Nanobody substitutions against a Streptococcus cuniculi DUF1310 family protein

The nanobody covered a surface of the Streptococcus cuniculi DUF1310 family protein made up of a helix end, a strand and neighbouring loops, with both hydrophobic and polar side chains.

Target sequence: MCIIGALAGCGMNKENLTKEQQDRIVDEIIQNYTISSIQFTSFTKDRNTGSYYLKFTINDDEKLQTGLVFSHIEELDDVAYNIGLSPVENFAMLERKKGDMVQEKIDIRITYLGD

Starting nanobody: QVQLQESGGGLVQAGGSLRLSCATSTHLDDLFVVAWFRQAPGKEREFVAVLKIASDSTDYANSVKNRFTISRDNAKNTVYLQMNSLKPEDTAVYYCAAFLRGGPSLLGEDAYNWGQGTQVTVSS

Co-folded model of the target and the binder:
């Protein structure tokens, strides 16, 4: 039985990403891709591997469902990342190409976890 | 997986220049990004520069903007870091790092394949 709060290590999915963390993920995605929307759909921790899984759908397209796998939640707070979306055959057409400007986030519809 | 080999480090006086090379074991077009990081003694590894392969766009840490330039030579499967107007605070081991296309979507250090580093020492 896990005790929420002062005792960590339960493995329950009690940690939520902040909107700021989700915004930062969008900021990193648009450095490499041109998208019209992103919907964050789930955030979980695998008790067996200790990895975090963040899932989302790009452009309201069922074929553009993907996610990120990472080891440490603090990687989302203050470190610039380069994000490549997999599988590459689904997302290559969205990659920002030579001469493309980085989008402004105001032009992207973002649906946060819990909305 | 990709192997990376840095070269071109050395000792230089402040105000001087060096060019670092990062030779890759695969065509550069198989890579998503190539980046340079550096680590000074007793400090955390820090970002220096990135080249994004598909867009050919570049970005730099504020501390090196207008002094360092990242570029590539596809025929040689090599990425360069031209370092001008060097300062003693640029003294560090410089690492080349690459993010391979076609892998799972990853964040943080697990996304990069790392070279072994090359020492740059800038004397005053």
């Amino acid at each position: 039985m896990c005790i929420i709060g002062a005792l960590a290590g339960c493995g329950m999915n009690k940690e939520n990403l902040t909107k700021e963390q989700q915004d930062r993920i969008v900021d990193e995605i648009i450095q490499n891709y041109t998208i019209s929307s992103i919907q964050f759909t789930s955030f979980t921790k695998d008790r067996n591997t200790g990895s975090y899984y963040l899932k989302f759908t790009i452009n309201d397209d069922e074929k553009l469902q993907t996610g990120l796998v990472f080891s440490h939640i603090e990687e989302l707070d203050d470190v610039a990342y380069n994000i490549g979306l997999s599988p590459v055959e689904n997302f290559a057409m969205l990659e920002r190409k030579k001469g493309d400007m980085v989008q402004e986030k105001i032009d992207i519809r973002i649906t946060y976890l819990g909305d | 997986q990709v192997q990376l080999q840095e070269s071109g480090g050395g000792l230089v006086q402040a105000g001087g220049s060096l060019r670092l090379s990062c030779a890759t074991s695969t065509h550069l077009d198989d890579l998503f990004v190539v980046a340079w990081f550096r680590q000074a003694p007793g400090k955390e590894r820090e970002f220096v520069a990135v080249l994004k392969i598909a867009s050919d766009s570049t970005d730099y840490a504020n501390s090196v903007k207008n002094r360092f330039t990242i570029s590539r030579d596809n025929a040689k499967n090599t990425v360069y870091l031209q370092m001008n107007s060097l300062k003693p605070e640029d003294t560090a081991v410089y690492y080349c790092a690459a993010f391979l296309r076609g892998g799972p979507s990853l964040l943080g250090e697990d996304a990069y394949n790392w070279g072994q580093g090359t020492q740059v020492t800038v004397s005053s």

Structures and binding effects alike were predictions from modelled interfaces, and none was measured. Residues were numbered sequentially along each chain, without an antibody scheme. Each variant was built on and compared with the reference, the best design up to that point.

(1) Variant: tyrosine in place of Pro104; predicted classification: affinity-reducing. This CDR3 proline had only grazed target Ser86, and the variant could not be placed reliably. So slight a contact explained little, though the proline may have helped shape the loop.

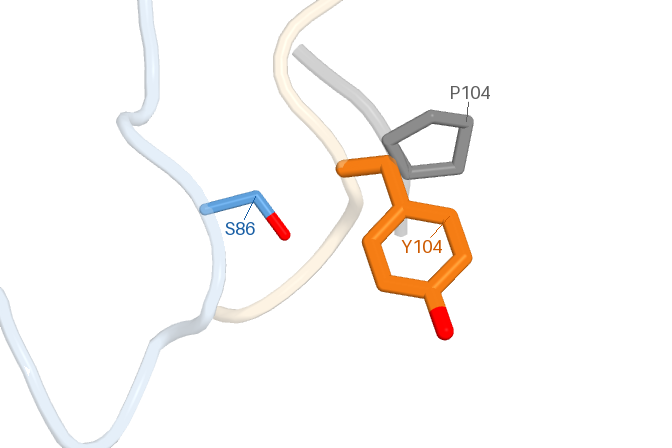
Tyrosine in place of Pro104 beside target Ser86, with the old side chain gray, the new one orange and target residues blue. The close-ups each come from a single predicted structure, whose polar contacts are dashed; the discussion ignores those that don't recur across predictions.

(2) Due to tyrosine in place of Val50 and alanine in place of Pro104, the modelled interaction was undermined. The valine, in CDR2, had lightly brushed target Asn82, as the proline had target Ser86. No dependable pose emerged, and the two effects could not be separated.

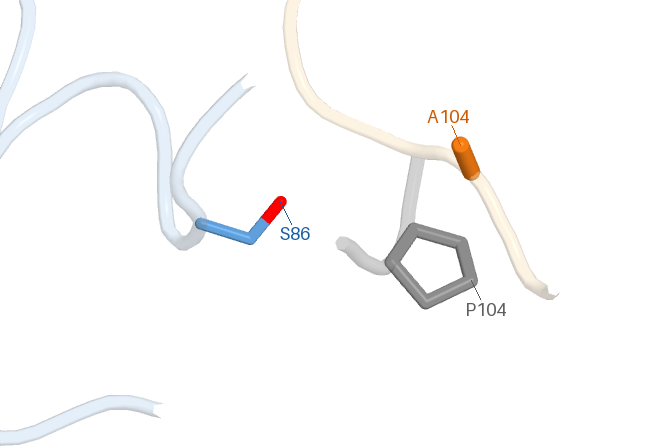
Alanine in place of Pro104 near target Ser86, laid onto the earlier design's pose.

(3) The predicted effect of proline in place of Ser105 on binding was an improvement. This CDR3 serine had rested against target Leu68 and hydrogen-bonded to the backbones of target Val69, Gly84 and Ser86. Proline kept only the backbone bond to Val69, so its benefit may have come from stiffening the loop against that strand. The variant became the reference.

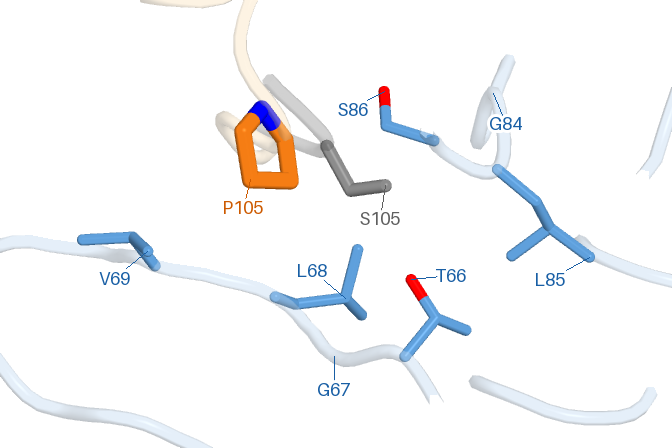
Proline in place of Ser105, with target Leu68, Val69, Gly84, Ser86 and their neighbours.

(4) Under valine in place of Phe32, predicted affinity moved sharply downward. The CDR1 ring had lain against target Asn32, Tyr33, Ile83, Gly84 and Glu95. Valine gave no reliable pose and was probably too small to span that patch.

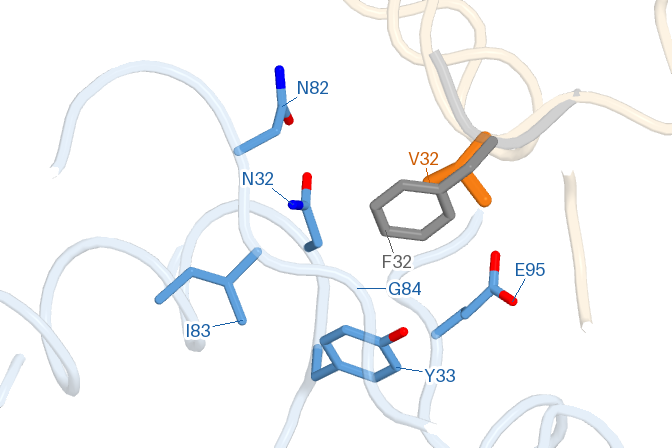
Valine in place of Phe32, laid onto the earlier design's pose among target Asn32, Tyr33, Ile83, Gly84 and Glu95.

(5) With arginine tried in place of Lys52, binding rose, per model. The CDR2 lysine had hydrogen-bonded to target Asn32, whereas arginine leaned on target Gln31, near the like charge of target Arg96. Binder Val50 gained packing on target Tyr81, and packing on target Asn82 passed from binder Val33 to Tyr112. The gain may have reflected this wider resettling, and the arginine was carried forward.

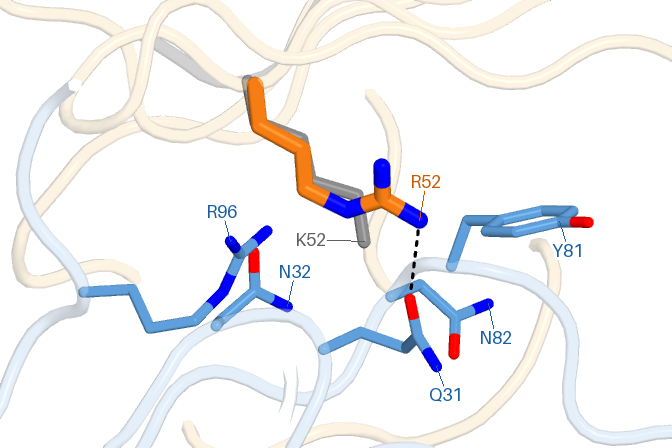
Arginine in place of Lys52, with target Gln31, Asn32, Tyr81, Asn82 and Arg96.

(6) Variant: arginine in place of Ser57; predicted classification: affinity-neutral. This CDR2 position traded a hydrogen bond to target Arg96 for one to Gln31, touching target Val102 but bringing a positive charge near Arg96. Binder Arg52 gained contacts, including a salt bridge to target Glu28, while binder Ser55 and Leu107 lost packing. These changes apparently cancelled, and serine stayed.

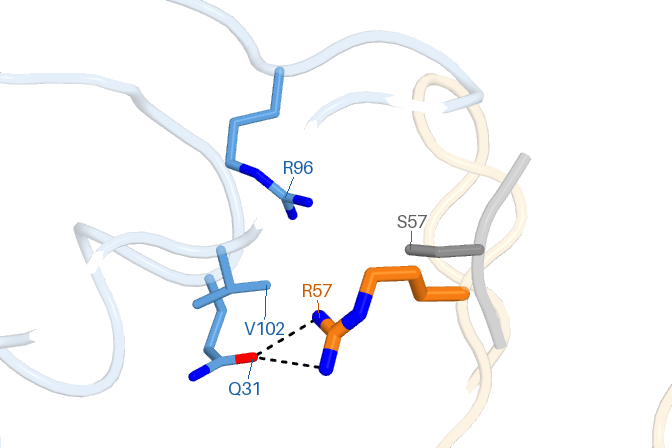
Arginine in place of Ser57, with target Gln31, Arg96 and Val102.

(7) Due to isoleucine in place of Gly108, the predicted interaction was severely undermined. The CDR3 glycine had hydrogen-bonded through its backbone to target Asn82, and the variant had no trustworthy pose. A branched side chain may have crowded this close approach or disfavored the loop's bend.

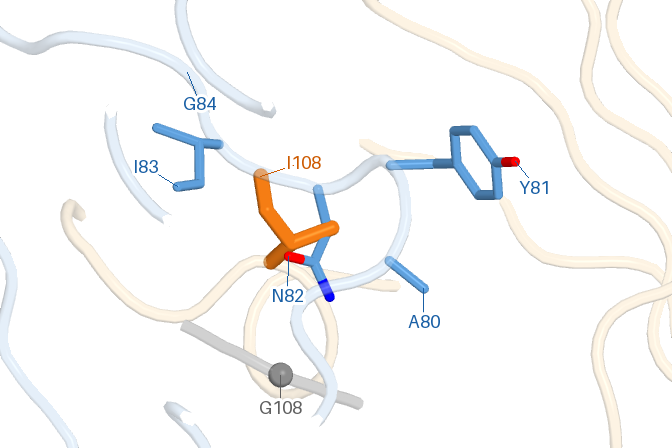
Isoleucine in place of Gly108, laid onto the earlier design's pose beside target Ala80 through Gly84.

(8) The effect of leucine in place of Val33 and tyrosine in place of Arg52 on predicted binding was a large reduction. The CDR1 valine had made only glancing contact with target Asn32 and Tyr81, and the arginine had lain against target Gln31. The pose became uncertain, and neither substitution could be blamed individually.

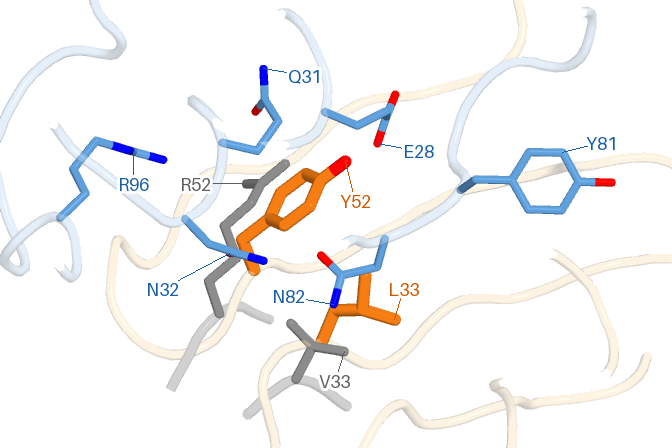
Tyrosine in place of Arg52 and leucine in place of Val33, with target Gln31, Asn32, Tyr81 and nearby residues.

(9) Under arginine in place of Phe99, computed affinity moved upward. The CDR3 phenylalanine had packed against target Asn82, whereas arginine hydrogen-bonded to that residue's backbone. Binder Leu107 also reached target Glu75. A hydrogen-bond donor seemed to suit this polar loop better than a ring, and the variant became the reference.

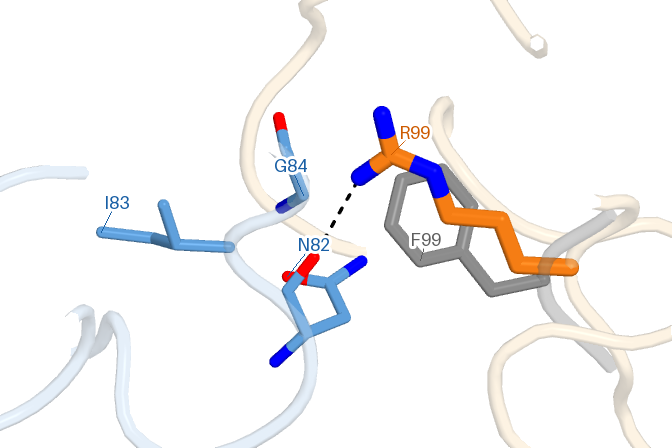
Arginine in place of Phe99, with target Asn82, Ile83 and Gly84.

(10) With valine tried in place of Arg52, binding dropped steeply, per model. Valine touched target Asn32 instead of Gln31, and binder Phe32 lost its contact with target Glu95. A short nonpolar side chain probably lacked the reach and polar tip that lysine and arginine offered this amide-rich helix end.

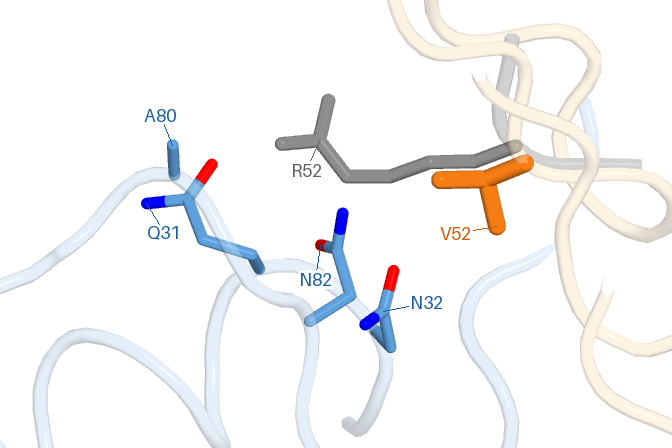
Valine in place of Arg52, with target Gln31, Asn32, Ala80 and Asn82.

(11) Variant: valine in place of Ala54; predicted classification: affinity-neutral. Both side chains at this CDR2 position rested on target Glu95, so the extra bulk found no new partner, while binder Leu107 lost touch with target Glu75. Alanine was retained.

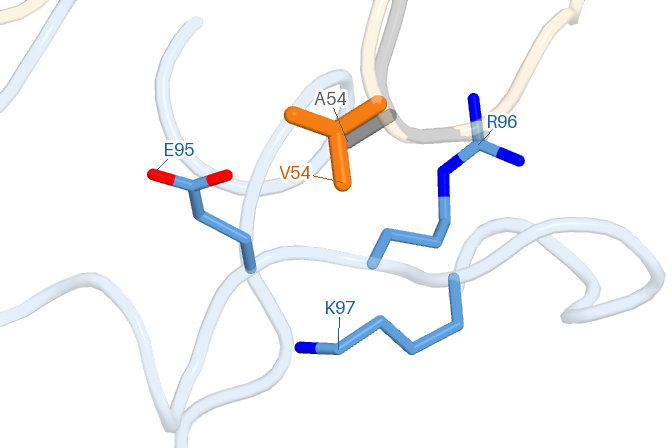
Valine in place of Ala54, with target Glu95, Arg96 and Lys97.

(12) Due to leucine in place of Arg99, the modelled interaction was undermined. Plain packing on target Asn82 replaced the hydrogen bond to its backbone, and binder Leu107 slipped from target Glu75. This reversed the gains of variant 9, supporting the inference that position 99 needed a donor.

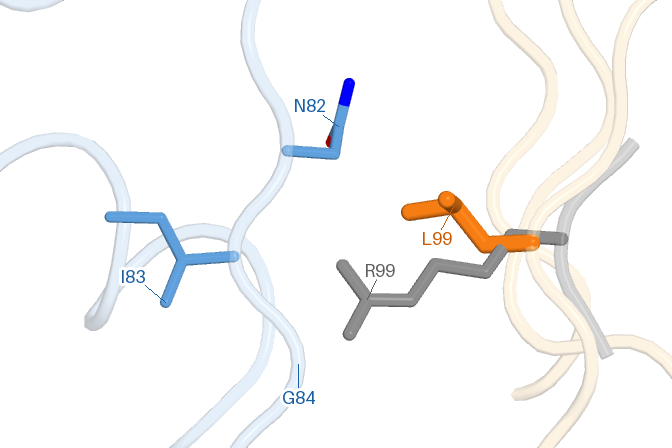
Leucine in place of Arg99, with target Asn82, Ile83 and Gly84.

(13) The predicted effect of glycine in place of Ser55 and methionine in place of Pro105 on binding was a large reduction. The CDR2 serine had rested on target Arg96, and the proline had held the backbone bond to target Val69. No credible pose remained. Both substitutions could have loosened their loops, but neither was tested alone.

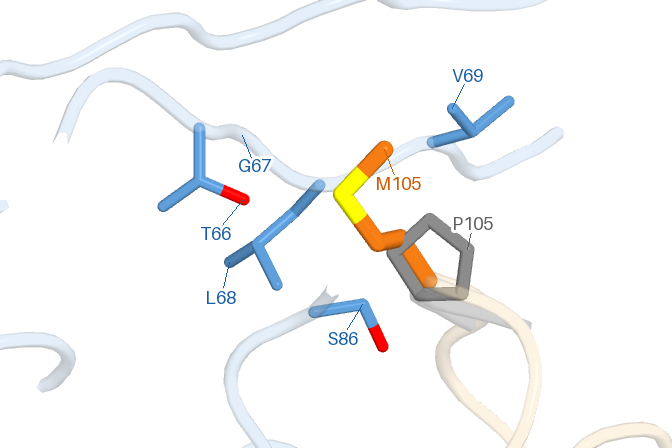
Methionine in place of Pro105, with target Thr66 through Val69 and Ser86.

(14) Under serine in place of Gly103, predicted affinity hardly moved. The CDR3 backbone kept its hydrogen bond to target Ser86, which presumably explained the tolerance. Binder Pro105 gained packing on Ser86, binder Arg52 bonded to target Asn82, and framework Phe47 shifted from target Tyr81 to Ala80, all without net benefit. Glycine stayed.

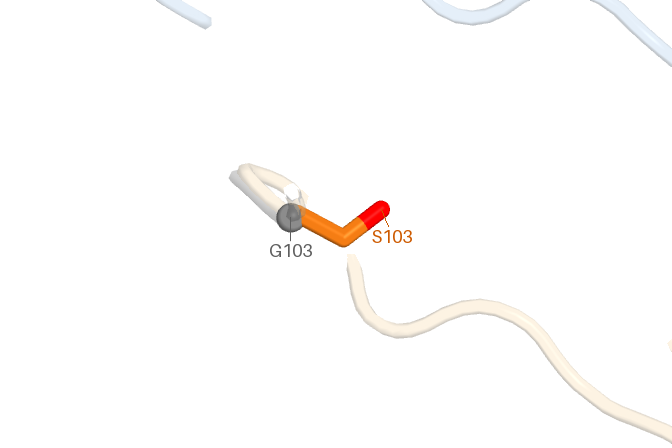
Serine in place of Gly103, with no target residue close enough to be drawn.

(15) With lysine tried in place of Arg99, binding held about steady, per model. Lysine hydrogen-bonded to the backbones of target Tyr81 and Asn82, again suggesting that a long, positively charged donor suited this site. Binder Arg52 gained contacts with target Asn32 and Asn82, while binder Phe47 left target Tyr81. Arginine was kept.

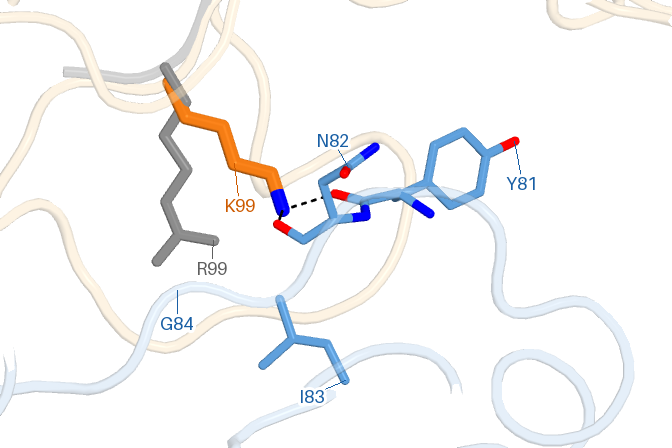
Lysine in place of Arg99, with target Tyr81 through Gly84.

(16) Variant: isoleucine in place of Leu107 and serine in place of Glu109; predicted classification: affinity-enhancing. In CDR3, isoleucine kept leucine's contacts with target Phe70, Glu75 and Ile83 and added Leu68 and Leu76. Serine skimmed target Asp78 and Ala80, where glutamate had made no lasting contact, and binder Arg52 gained a hydrogen bond to target Gln31. Fuller hydrophobic packing or less negative charge near Asp78 could each have helped. Both substitutions entered the reference together.

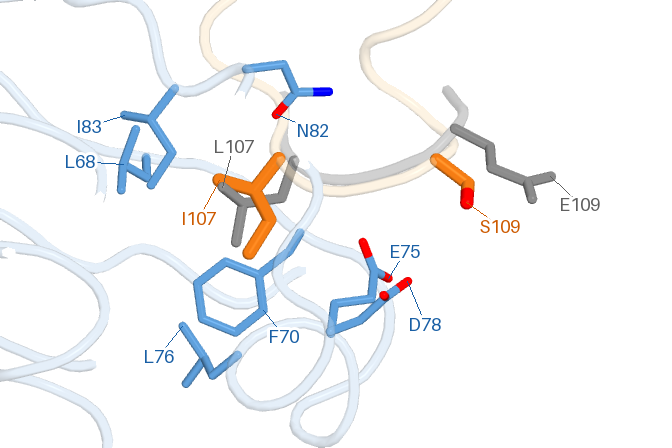
Isoleucine in place of Leu107 and serine in place of Glu109, with target Leu68, Phe70, Glu75, Leu76, Asp78, Asn82 and Ile83.

(17) Due to arginine in place of Asp56 and lysine in place of Tyr112, the predicted interaction was badly undermined. The CDR2 aspartate had just reached target Lys98, while the CDR3 tyrosine had packed against target Ala80 and Asn82 and hydrogen-bonded to the Ala80 backbone. The variant could not be placed with confidence. Repulsion near Lys98, loss of the ring, or both may have been responsible.

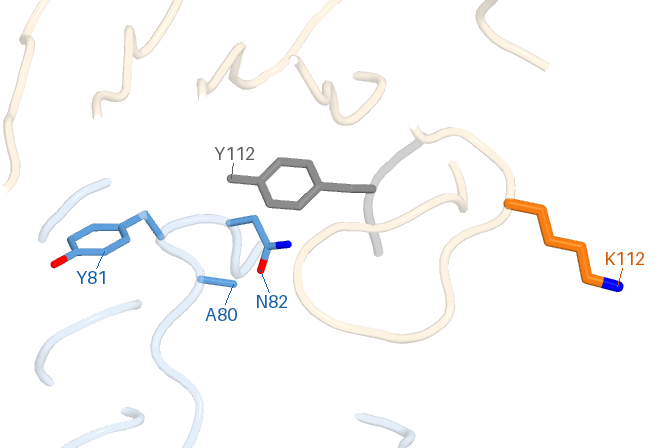
Lysine in place of Tyr112, laid onto the earlier design's pose beside target Ala80, Tyr81 and Asn82.

The best design overall was variant 16, carrying Arg52, Arg99, Pro105, Ile107 and Ser109. Its interface was modelled with confidence, and its predicted binding was far better than that of the starting nanobody.

Final nanobody: QVQLQESGGGLVQAGGSLRLSCATSTHLDDLFVVAWFRQAPGKEREFVAVLRIASDSTDYANSVKNRFTISRDNAKNTVYLQMNSLKPEDTAVYYCAARLRGGPPLIGSDAYNWGQGTQVTVSS

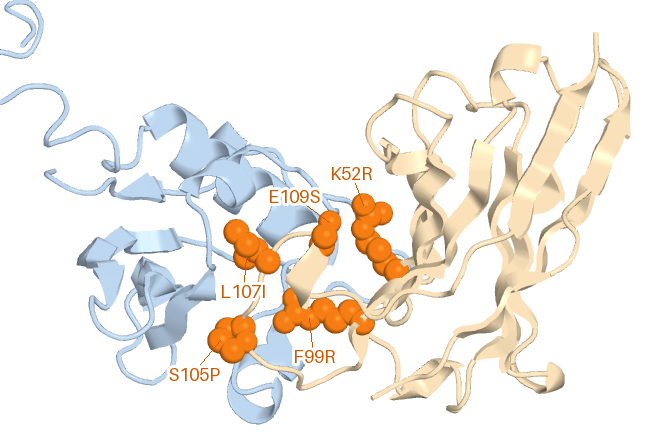
The final complex, with the target pale blue, the binder pale orange and side chains that differ from the start as orange spheres.

The predictions favored a binder that gripped the target mainly through CDR3. That meant proline at 105 against target Val69, glycine at 108 against target Asn82, and a long donor at 99, arginine or lysine, for the Asn82 backbone. Isoleucine at 107 filled the hydrophobic patch of target Leu68, Phe70, Leu76 and Ile83, although its benefit was seen only alongside serine at 109. Outside CDR3, the models favored the ring of binder Phe32 over target Asn32 and Tyr33, and arginine at 52 beside target Gln31. Binder Arg101, salt-bridged to target Glu95, and Tyr112, against target Ala80, also belonged to the interface but were never changed alone.

The predictions argued against shrinking binder Phe32, adding bulk at 108, putting nonpolar side chains at 52 or 99, and replacing Pro104 with tyrosine. The single substitutions tried at binder positions 54, 57 and 103 were tolerated but brought no predicted gain.